The target is a bacterial protein containing a thioredoxin-like fold, and the sequence used here may represent just one domain of it. The binding site combines helical surface with neighboring loops, and the binder is a 121-residue nanobody.

Target sequence: MVKVEVFSSPGCGKCAQAKNMLKTIVEEMGQGRITWRDVNILEEMDYAVELGVMSSPAIAIDGKLAFSSLPSPDKLRTELGKRLV

Starting nanobody: EVQLVESGGRLVRTGGSLRLSCAASGFTFSRRVMGWFRQAPGKEREVVAAIDGDGNIIWHADFVKGRFTISRDNAKNTVYLQMNSLKPEDTAVYYCAALLVDDDGYSYWYWGQGTQVTVSS

Computed backbone of the complex, before any changes:
Amino acid sequence: MVKVEVFSSPGCGKCAQAKNMLKTIVEEMGQGRITWRDVNILEEMDYAVELGVMSSPAIAIDGKLAFSSLPSPDKLRTELGKRLV
Amino acid sequence: EVQLVESGGRLVRTGGSLRLSCAASGFTFSRRVMGWFRQAPGKEREVVAAIDGDGNIIWHADFVKGRFTISRDNAKNTVYLQMNSLKPEDTAVYYCAALLVDDDGYSYWYWGQGTQVTVSS
Repeated sequence: MVKVEVFSSPGCGKCAQAKNMLKTIVEEMGQGRITWRDVNILEEMDYAVELGVMSSPAIAIDGKLAFSSLPSPDKLRTELGKRLV
Repeated sequence: EVQLVESGGRLVRTGGSLRLSCAASGFTFSRRVMGWFRQAPGKEREVVAAIDGDGNIIWHADFVKGRFTISRDNAKNTVYLQMNSLKPEDTAVYYCAALLVDDDGYSYWYWGQGTQVTVSS
């Protein structure tokens, strides 16, 4: 099970876009093999800082920071595909 | 222009108390998450506390729980850190921080220049 986390914050201008993109891609690629959640940075500040999340949106895969800014859909698909093999 | 100006850092004895203030300008203060970070010599910067725009959601790091309290006064555009029961390991530069949004819609932390707190044994 691949675990994806999108880090968001109050007032973030691109966080809704990031969540929608991730939801769409997870539905396409591997519902049942990929799980995802929205992480509010303010509620999980220690975790965000531990991973090096200093901006939002950011995306972590299996507990490690993978994208510190919003990737293209194709780049996200490629990175998730590596973990599904 | 965004400005965060910290004040109140000084030398205090172990067990003492200190209140830090941060005056903010150049953005809509009441709509932004504010926080305090610290950096001790030879260590990475770490988050101490954070507070949302209306003061309803407050976060404190475990290493300061029960001793430090973040608060804000939106009428004065000021965020505070009340520091009680100070220990030598609390010695650090303390940075006021605001979670701002850039032109591309990304949120990021903006830090002030910091104020030195030194706790003697």

Residues are numbered sequentially along each chain, not by an antibody scheme. The target's helices contribute Gly13, Lys14, Ile41 to Glu43, Met45, Asp46 and Val49 to the site. Its loops contribute Ser9 to Cys12, Met54 to Pro57, Ser69 and Leu70. The nanobody meets them with its framework and its three variable loops, CDR1, CDR2 and CDR3.

Each trial makes one swap in the incumbent, the best design so far. All structures and outcomes here are computed predictions, and real binding may differ.

## Trial 1: V101L

The CDR3 swap V101L is predicted to leave binding about the same. The binder's Val101 only grazes target Gly11 and Gly13, whereas the longer leucine rests against Cys12 between them. This closer contact brings no evident benefit, so the starting design remains the incumbent.

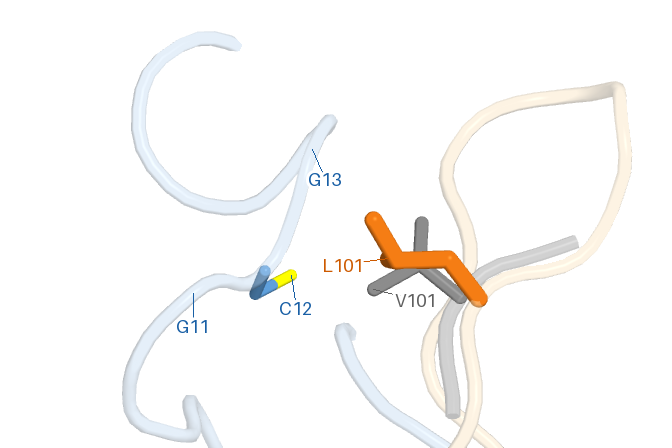
V101L is shown with the old side chain in gray, the new one in orange, and target Gly11, Cys12 and Gly13 in blue. Each close-up shows one of several predicted models, with close polar atoms joined by dashes; the text goes by what most predictions agree on, which may be fewer bonds.

## Trial 2: A50I

In CDR2, A50I makes little difference to predicted binding. Alanine lies at the edge of contact with target Leu42 and Met45, and isoleucine fits against Met45. Meanwhile, binder Val33 loses its contact with target Pro10, and binder Ile57 with Leu42. The gain and losses may cancel, and Ala50 stays.

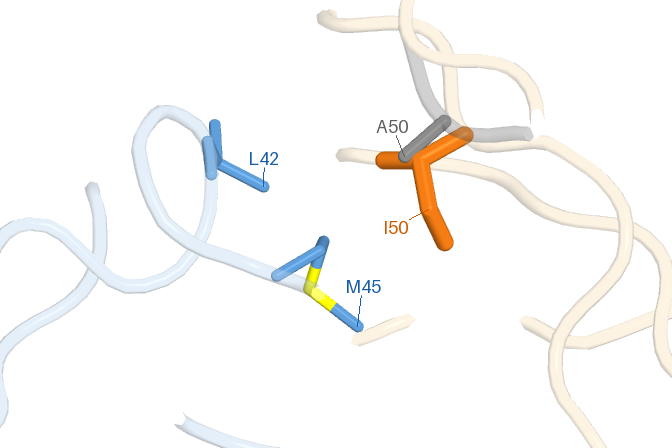
A50I is shown beside target Leu42 and Met45.

## Trial 3: W109L

W109L, in CDR3, is predicted to weaken binding. The binder's Trp109 lies against target Met45 and Met54, whose flexible, sulfur-containing side chains suit a broad aromatic face. The leucine variant cannot be placed reliably on the target, perhaps because leucine supplies too little of that surface. Trp109 is retained.

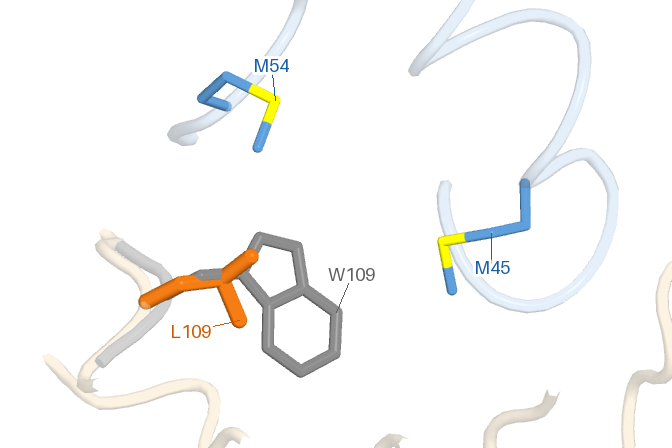
W109L is laid onto the earlier design's pose, with target Met45 and Met54.

## Trial 4: Y106W

The swap Y106W in CDR3 is predicted to diminish binding sharply. The binder's Tyr106 nestles among target Lys14, Pro57, Ser69 and Leu70 and forms a hydrogen bond to the Leu70 backbone. With tryptophan, no dependable binding arrangement emerges. Its larger ring system lacks the hydroxyl and may fit this space poorly, and the swap is dropped.

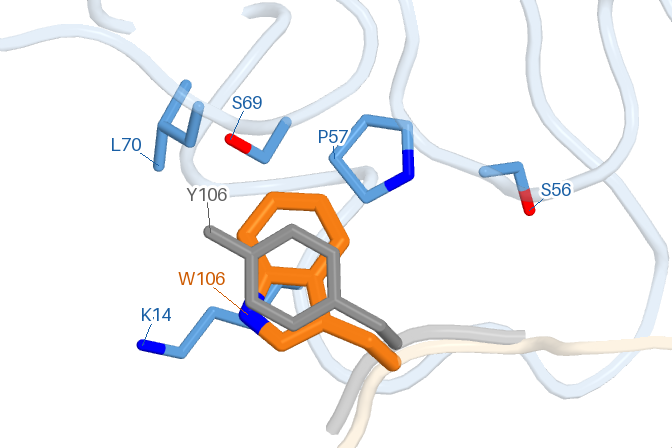
Y106W is laid onto the earlier design's pose among target Lys14, Ser56, Pro57, Ser69 and Leu70.

## Trial 5: D104E

Predicted binding is essentially unchanged by D104E in CDR3. Both aspartate and glutamate only brush target Lys14. A longer acidic side chain could in principle reach the lysine's positive charge, but no salt bridge appears. The incumbent keeps Asp104.

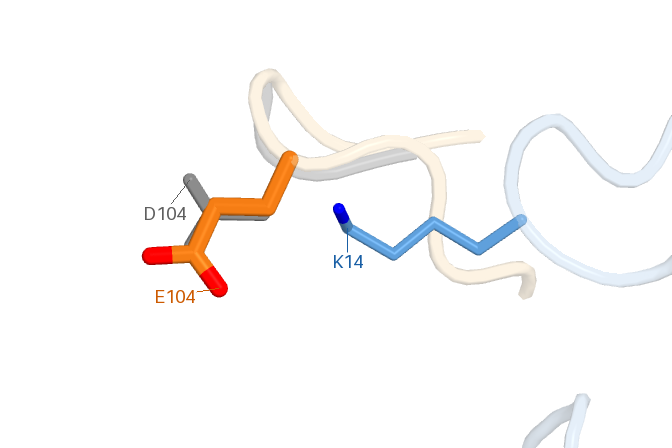
D104E is shown near target Lys14.

## Trial 6: Y106R

Y106R is predicted to weaken binding. It removes the CDR3 ring that sits against target Lys14, Pro57, Ser69 and Leu70, and the variant's own contacts are uncertain. Arginine is flexible and would bring positive charge near Lys14. Taken with the tryptophan result, this suggests that the site prefers tyrosine's particular shape, and Tyr106 stays.

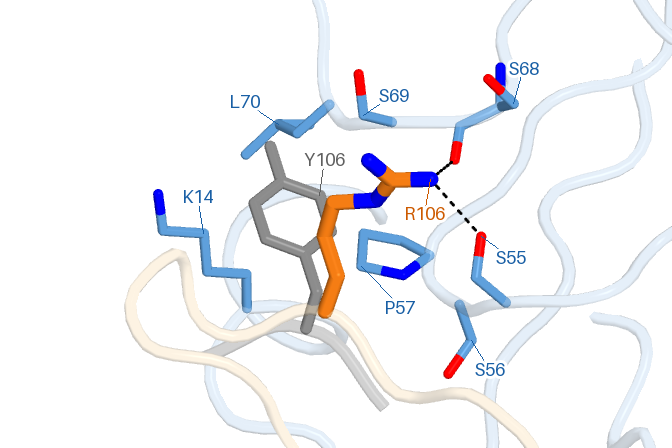
Y106R is shown with target residues including Lys14, Pro57, Ser69 and Leu70.

## Trial 7: W59F

With W59F in CDR2, binding is predicted to hold roughly steady. Phenylalanine lies against target Met45 and Asp46, just as tryptophan does. A smaller aromatic ring therefore seems adequate for this helical patch in the starting design, but it offers no advantage and is not adopted.

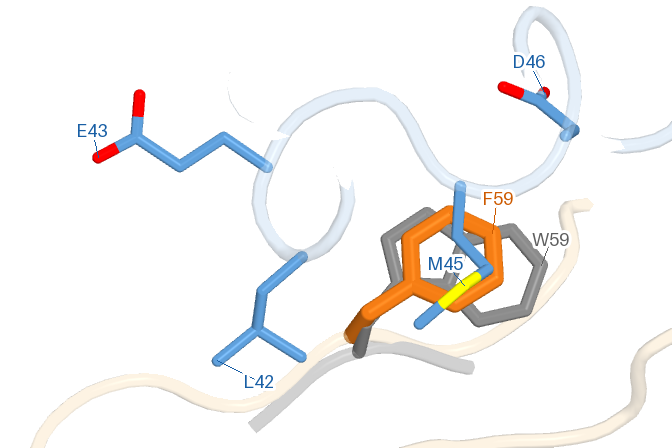
W59F is shown against target Leu42, Glu43, Met45 and Asp46.

## Trial 8: W109Y

The CDR3 swap W109Y is predicted to diminish binding. Tryptophan spans target Met45 and Met54, while the tyrosine variant has no trustworthy placement. Since leucine also falls short, neither hydrophobicity nor an aromatic ring appears sufficient, and the breadth of tryptophan's fused rings may be what matters. The incumbent stands.

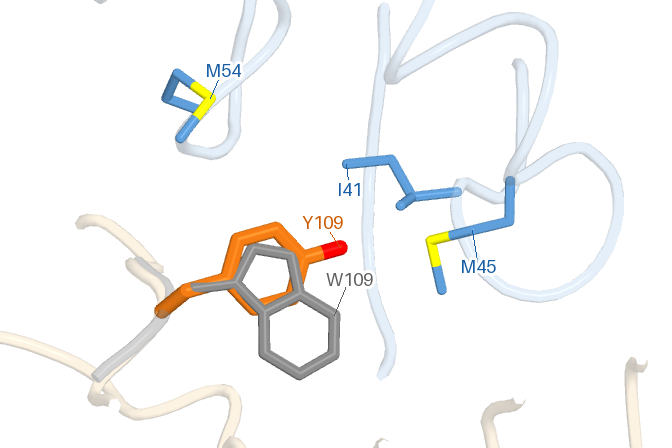
W109Y is shown with target Ile41, Met45 and Met54.

## Trial 9: R32H

R32H, in CDR1, has no appreciable effect on predicted binding. Neither arginine nor histidine makes a consistent contact with the target, which probably explains why a change in size and charge matters so little. Arg32 remains.

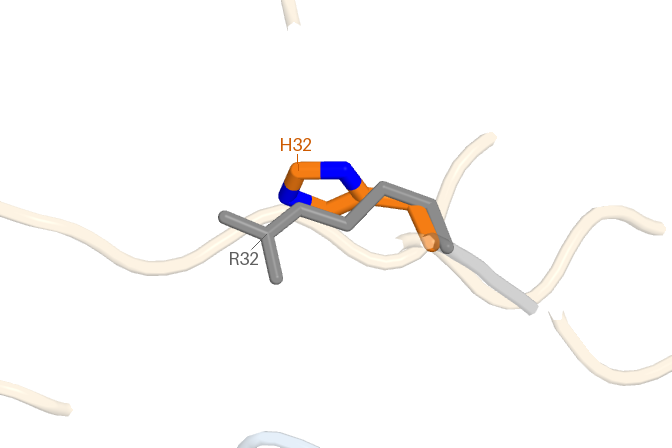
R32H is shown with no target residue close enough to be drawn.

## Trial 10: L99F

L99F, near the start of CDR3, is predicted to boost binding. Leucine scarcely reaches target Ser9, but phenylalanine settles against Ser9, Ser55 and Ser56. Serines are polar, yet their small size can let a flat ring lie close to the chain, so the gain plausibly comes from better filling of space. This variant becomes the incumbent.

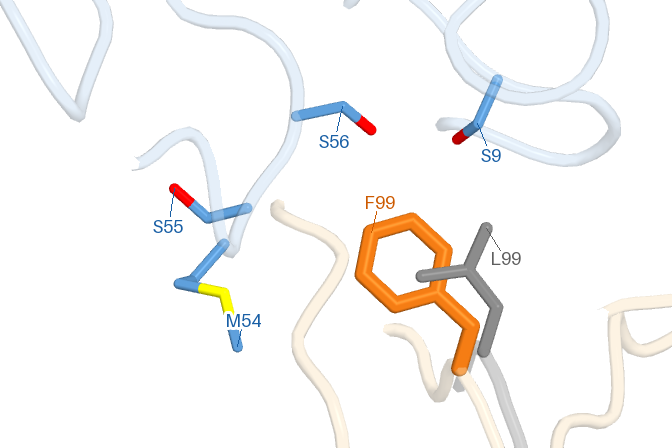
L99F is shown with target Ser9, Met54, Ser55 and Ser56.

## Trial 11: F99I

At the same position, F99I is predicted to weaken binding greatly. The ring that covers target Ser9, Ser55 and Ser56 is gone, and the variant's position on the target becomes uncertain. Both leucine and isoleucine trail phenylalanine, which suggests that reach and flatness count for more than hydrophobicity alone. Phe99 is kept.

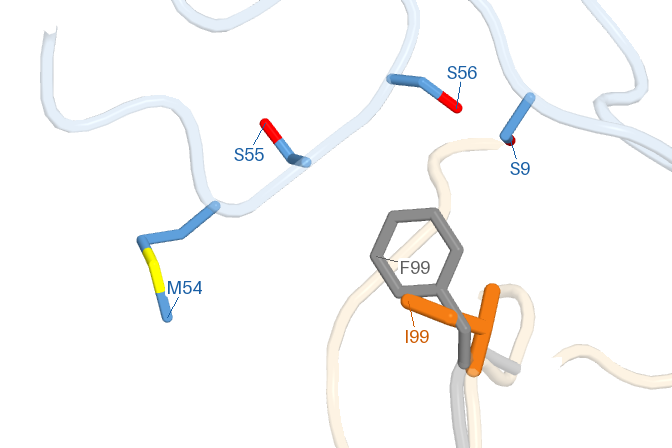
F99I is laid onto the earlier design's pose, with target Ser9, Met54, Ser55 and Ser56.

## Trial 12: S107G

The swap S107G in CDR3 is predicted to strengthen binding. In the incumbent, Ser107 pairs backbone to backbone with target Ser56. Glycine preserves that pairing and adds a hydrogen bond from its own backbone to Ser56, although binder Tyr106 loses its bond to the target's Leu70 backbone. Having no side chain may let the loop sit more comfortably against the target. Gly107 joins Phe99 in the incumbent.

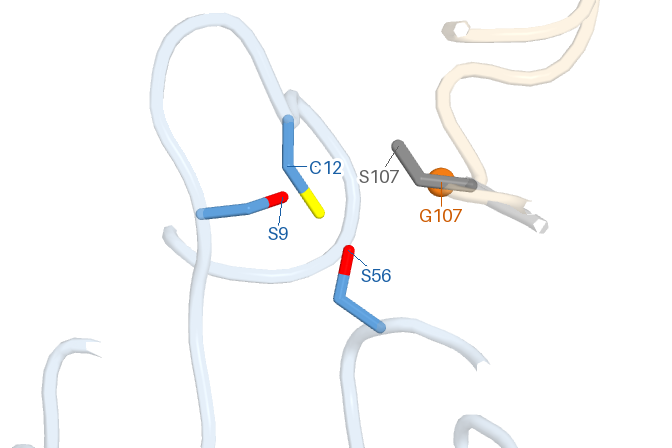
S107G is shown beside target Ser9, Cys12 and Ser56.

## Trial 13: W59H

In CDR2, W59H is predicted to diminish binding. The current incumbent's Trp59 covers target Met45, Asp46 and Val49 and forms a hydrogen bond to Asp46. Histidine contacts Asp46, Val49 and Glu50, giving up both Met45 and the hydrogen bond. Phenylalanine keeps Met45 and is tolerated in the starting design, so losing nonpolar cover over that methionine is a plausible cause. Trp59 stays.

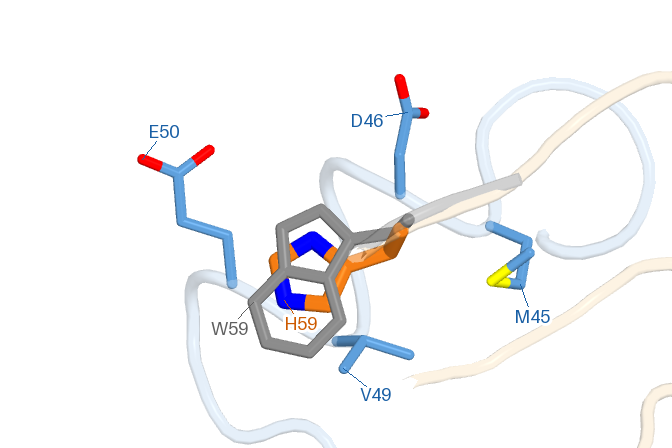
W59H is shown with the old binder laid onto the new pose, beside target Met45, Asp46, Val49 and Glu50.

## Trial 14: Y108K

Y108K, in CDR3, is predicted to boost binding. Tyrosine and lysine both merely skim target Met54, so their own contacts do not explain the result. Elsewhere, binder Val47 gains contact with target Met45, and binder Val101 with target Cys12, hinting at an indirect adjustment in how the nanobody sits. Lys108 is carried forward with Phe99 and Gly107.

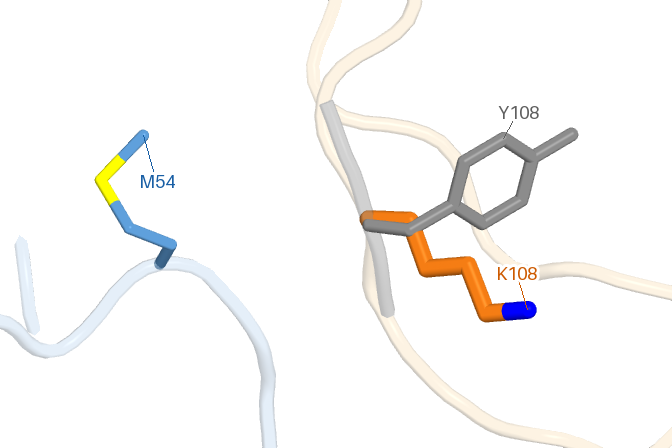
Y108K is shown near target Met54.

## Trial 15: G107E

The CDR3 swap G107E is predicted to weaken binding. Glutamate keeps the backbone pairing with target Ser56, lies against Gly11 and Cys12, and forms hydrogen bonds to Ser9 and the Cys12 backbone. Binder Tyr106 also regains its bond to target Leu70.

However, glycine's additional bond to Ser56 disappears, binder Phe99 trades target Ser9 for Ile41, and binder Val101 loses target Cys12. Crowding, or the cost of partly burying a charge, may outweigh the new interactions. The incumbent keeps Gly107.

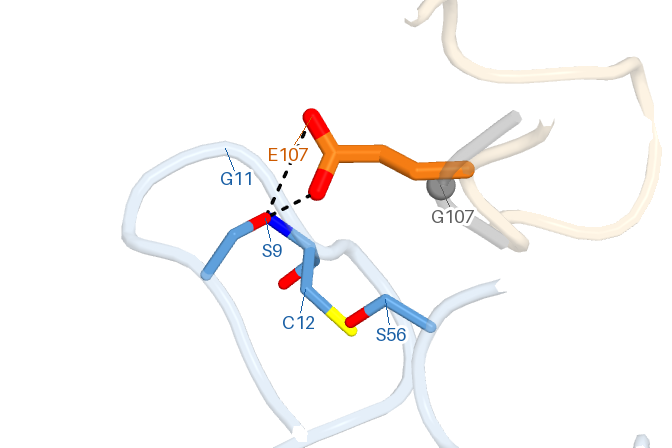
G107E is shown among target Ser9, Gly11, Cys12 and Ser56.

## Trial 16: G105Y

G105Y, in CDR3, is predicted to diminish binding severely. The binder's Gly105 forms backbone hydrogen bonds with the backbone of target Gly13 and Lys14. Tyrosine retains them and leans on Gly13. Farther away, binder Asp52 and Ile57 both lose target Leu42, and binder Val47 shifts from target Met45 to Val49. The added bulk may tilt CDR2 away from the helix. The swap is discarded.

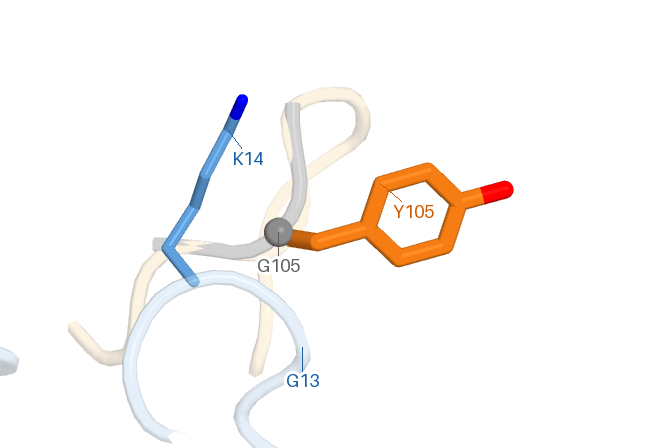
G105Y is shown beside target Gly13 and Lys14.

## Trial 17: G105K

The swap G105K is predicted to weaken binding by a wide margin. Lysine keeps glycine's backbone bonds to target Gly13 and Lys14 and presses against Gly13. Binder Val47 gains target Val49, but binder Asp52 loses target Leu42, and binder Ile57 loses both Leu42 and Glu43. Chemically different side chains thus cause similar losses, pointing to a need for glycine's small size or backbone freedom. Gly105 stays.

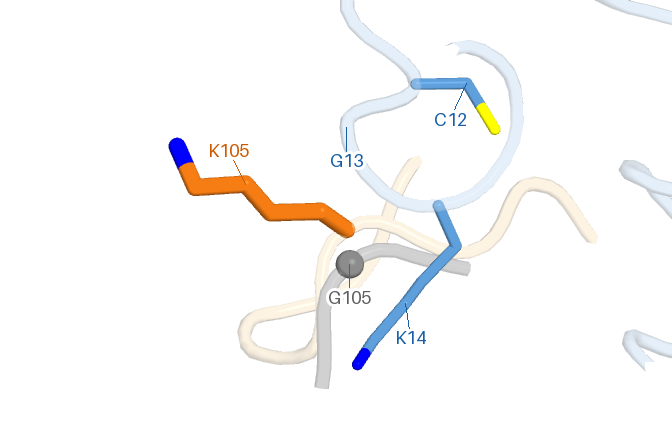
G105K is shown beside target Cys12, Gly13 and Lys14.

## The resulting design

The best design overall carries L99F, S107G and Y108K, all in CDR3. Together these swaps are predicted to strengthen binding greatly over the starting nanobody, and the interface is modelled with confidence.

Final sequence: EVQLVESGGRLVRTGGSLRLSCAASGFTFSRRVMGWFRQAPGKEREVVAAIDGDGNIIWHADFVKGRFTISRDNAKNTVYLQMNSLKPEDTAVYYCAAFLVDDDGYGKWYWGQGTQVTVSS

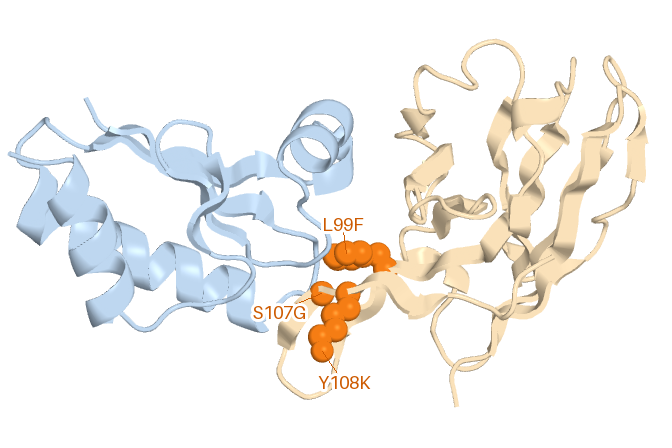
The whole final complex is shown with the target in pale blue, the binder in pale orange, and the L99F, S107G and Y108K changes as orange spheres.

## What this target wants from a binder

Along the target's loops, the predictions favor a CDR3 that combines close backbone contact with well-fitted aromatic rings. Binder Gly105 bonds to target Gly13 and Lys14, and binder Gly107 to target Ser56. Between these glycines, Tyr106 fills the space bounded by target Lys14, Pro57, Ser69 and Leu70, where its fit seems more important than its hydrogen bond. Binder Phe99 covers target Ser9, Ser55 and Ser56, while binder Trp109 and Phe37 meet target Met54. Lysine is preferred to tyrosine at binder position 108, possibly for indirect reasons.

On the helical side, the predictions favor a largely nonpolar aromatic ring at binder position 59, covering target Met45 and Asp46, with binder Val47 also against Met45. Binder Val33, Asp52 and Ile57 complete this patch around target Leu42.

The predictions argue against adding side chains at binder positions 105 and 107, even when they create new contacts. They also disfavor leucine or isoleucine at 99, tryptophan or arginine at 106, leucine or tyrosine at 109, and histidine at 59, while the swaps tried at 32, 50, 101 and 104 matter little. Overall, they favor glycine where the backbones meet and an aromatic ring of matching size where there is surface to cover.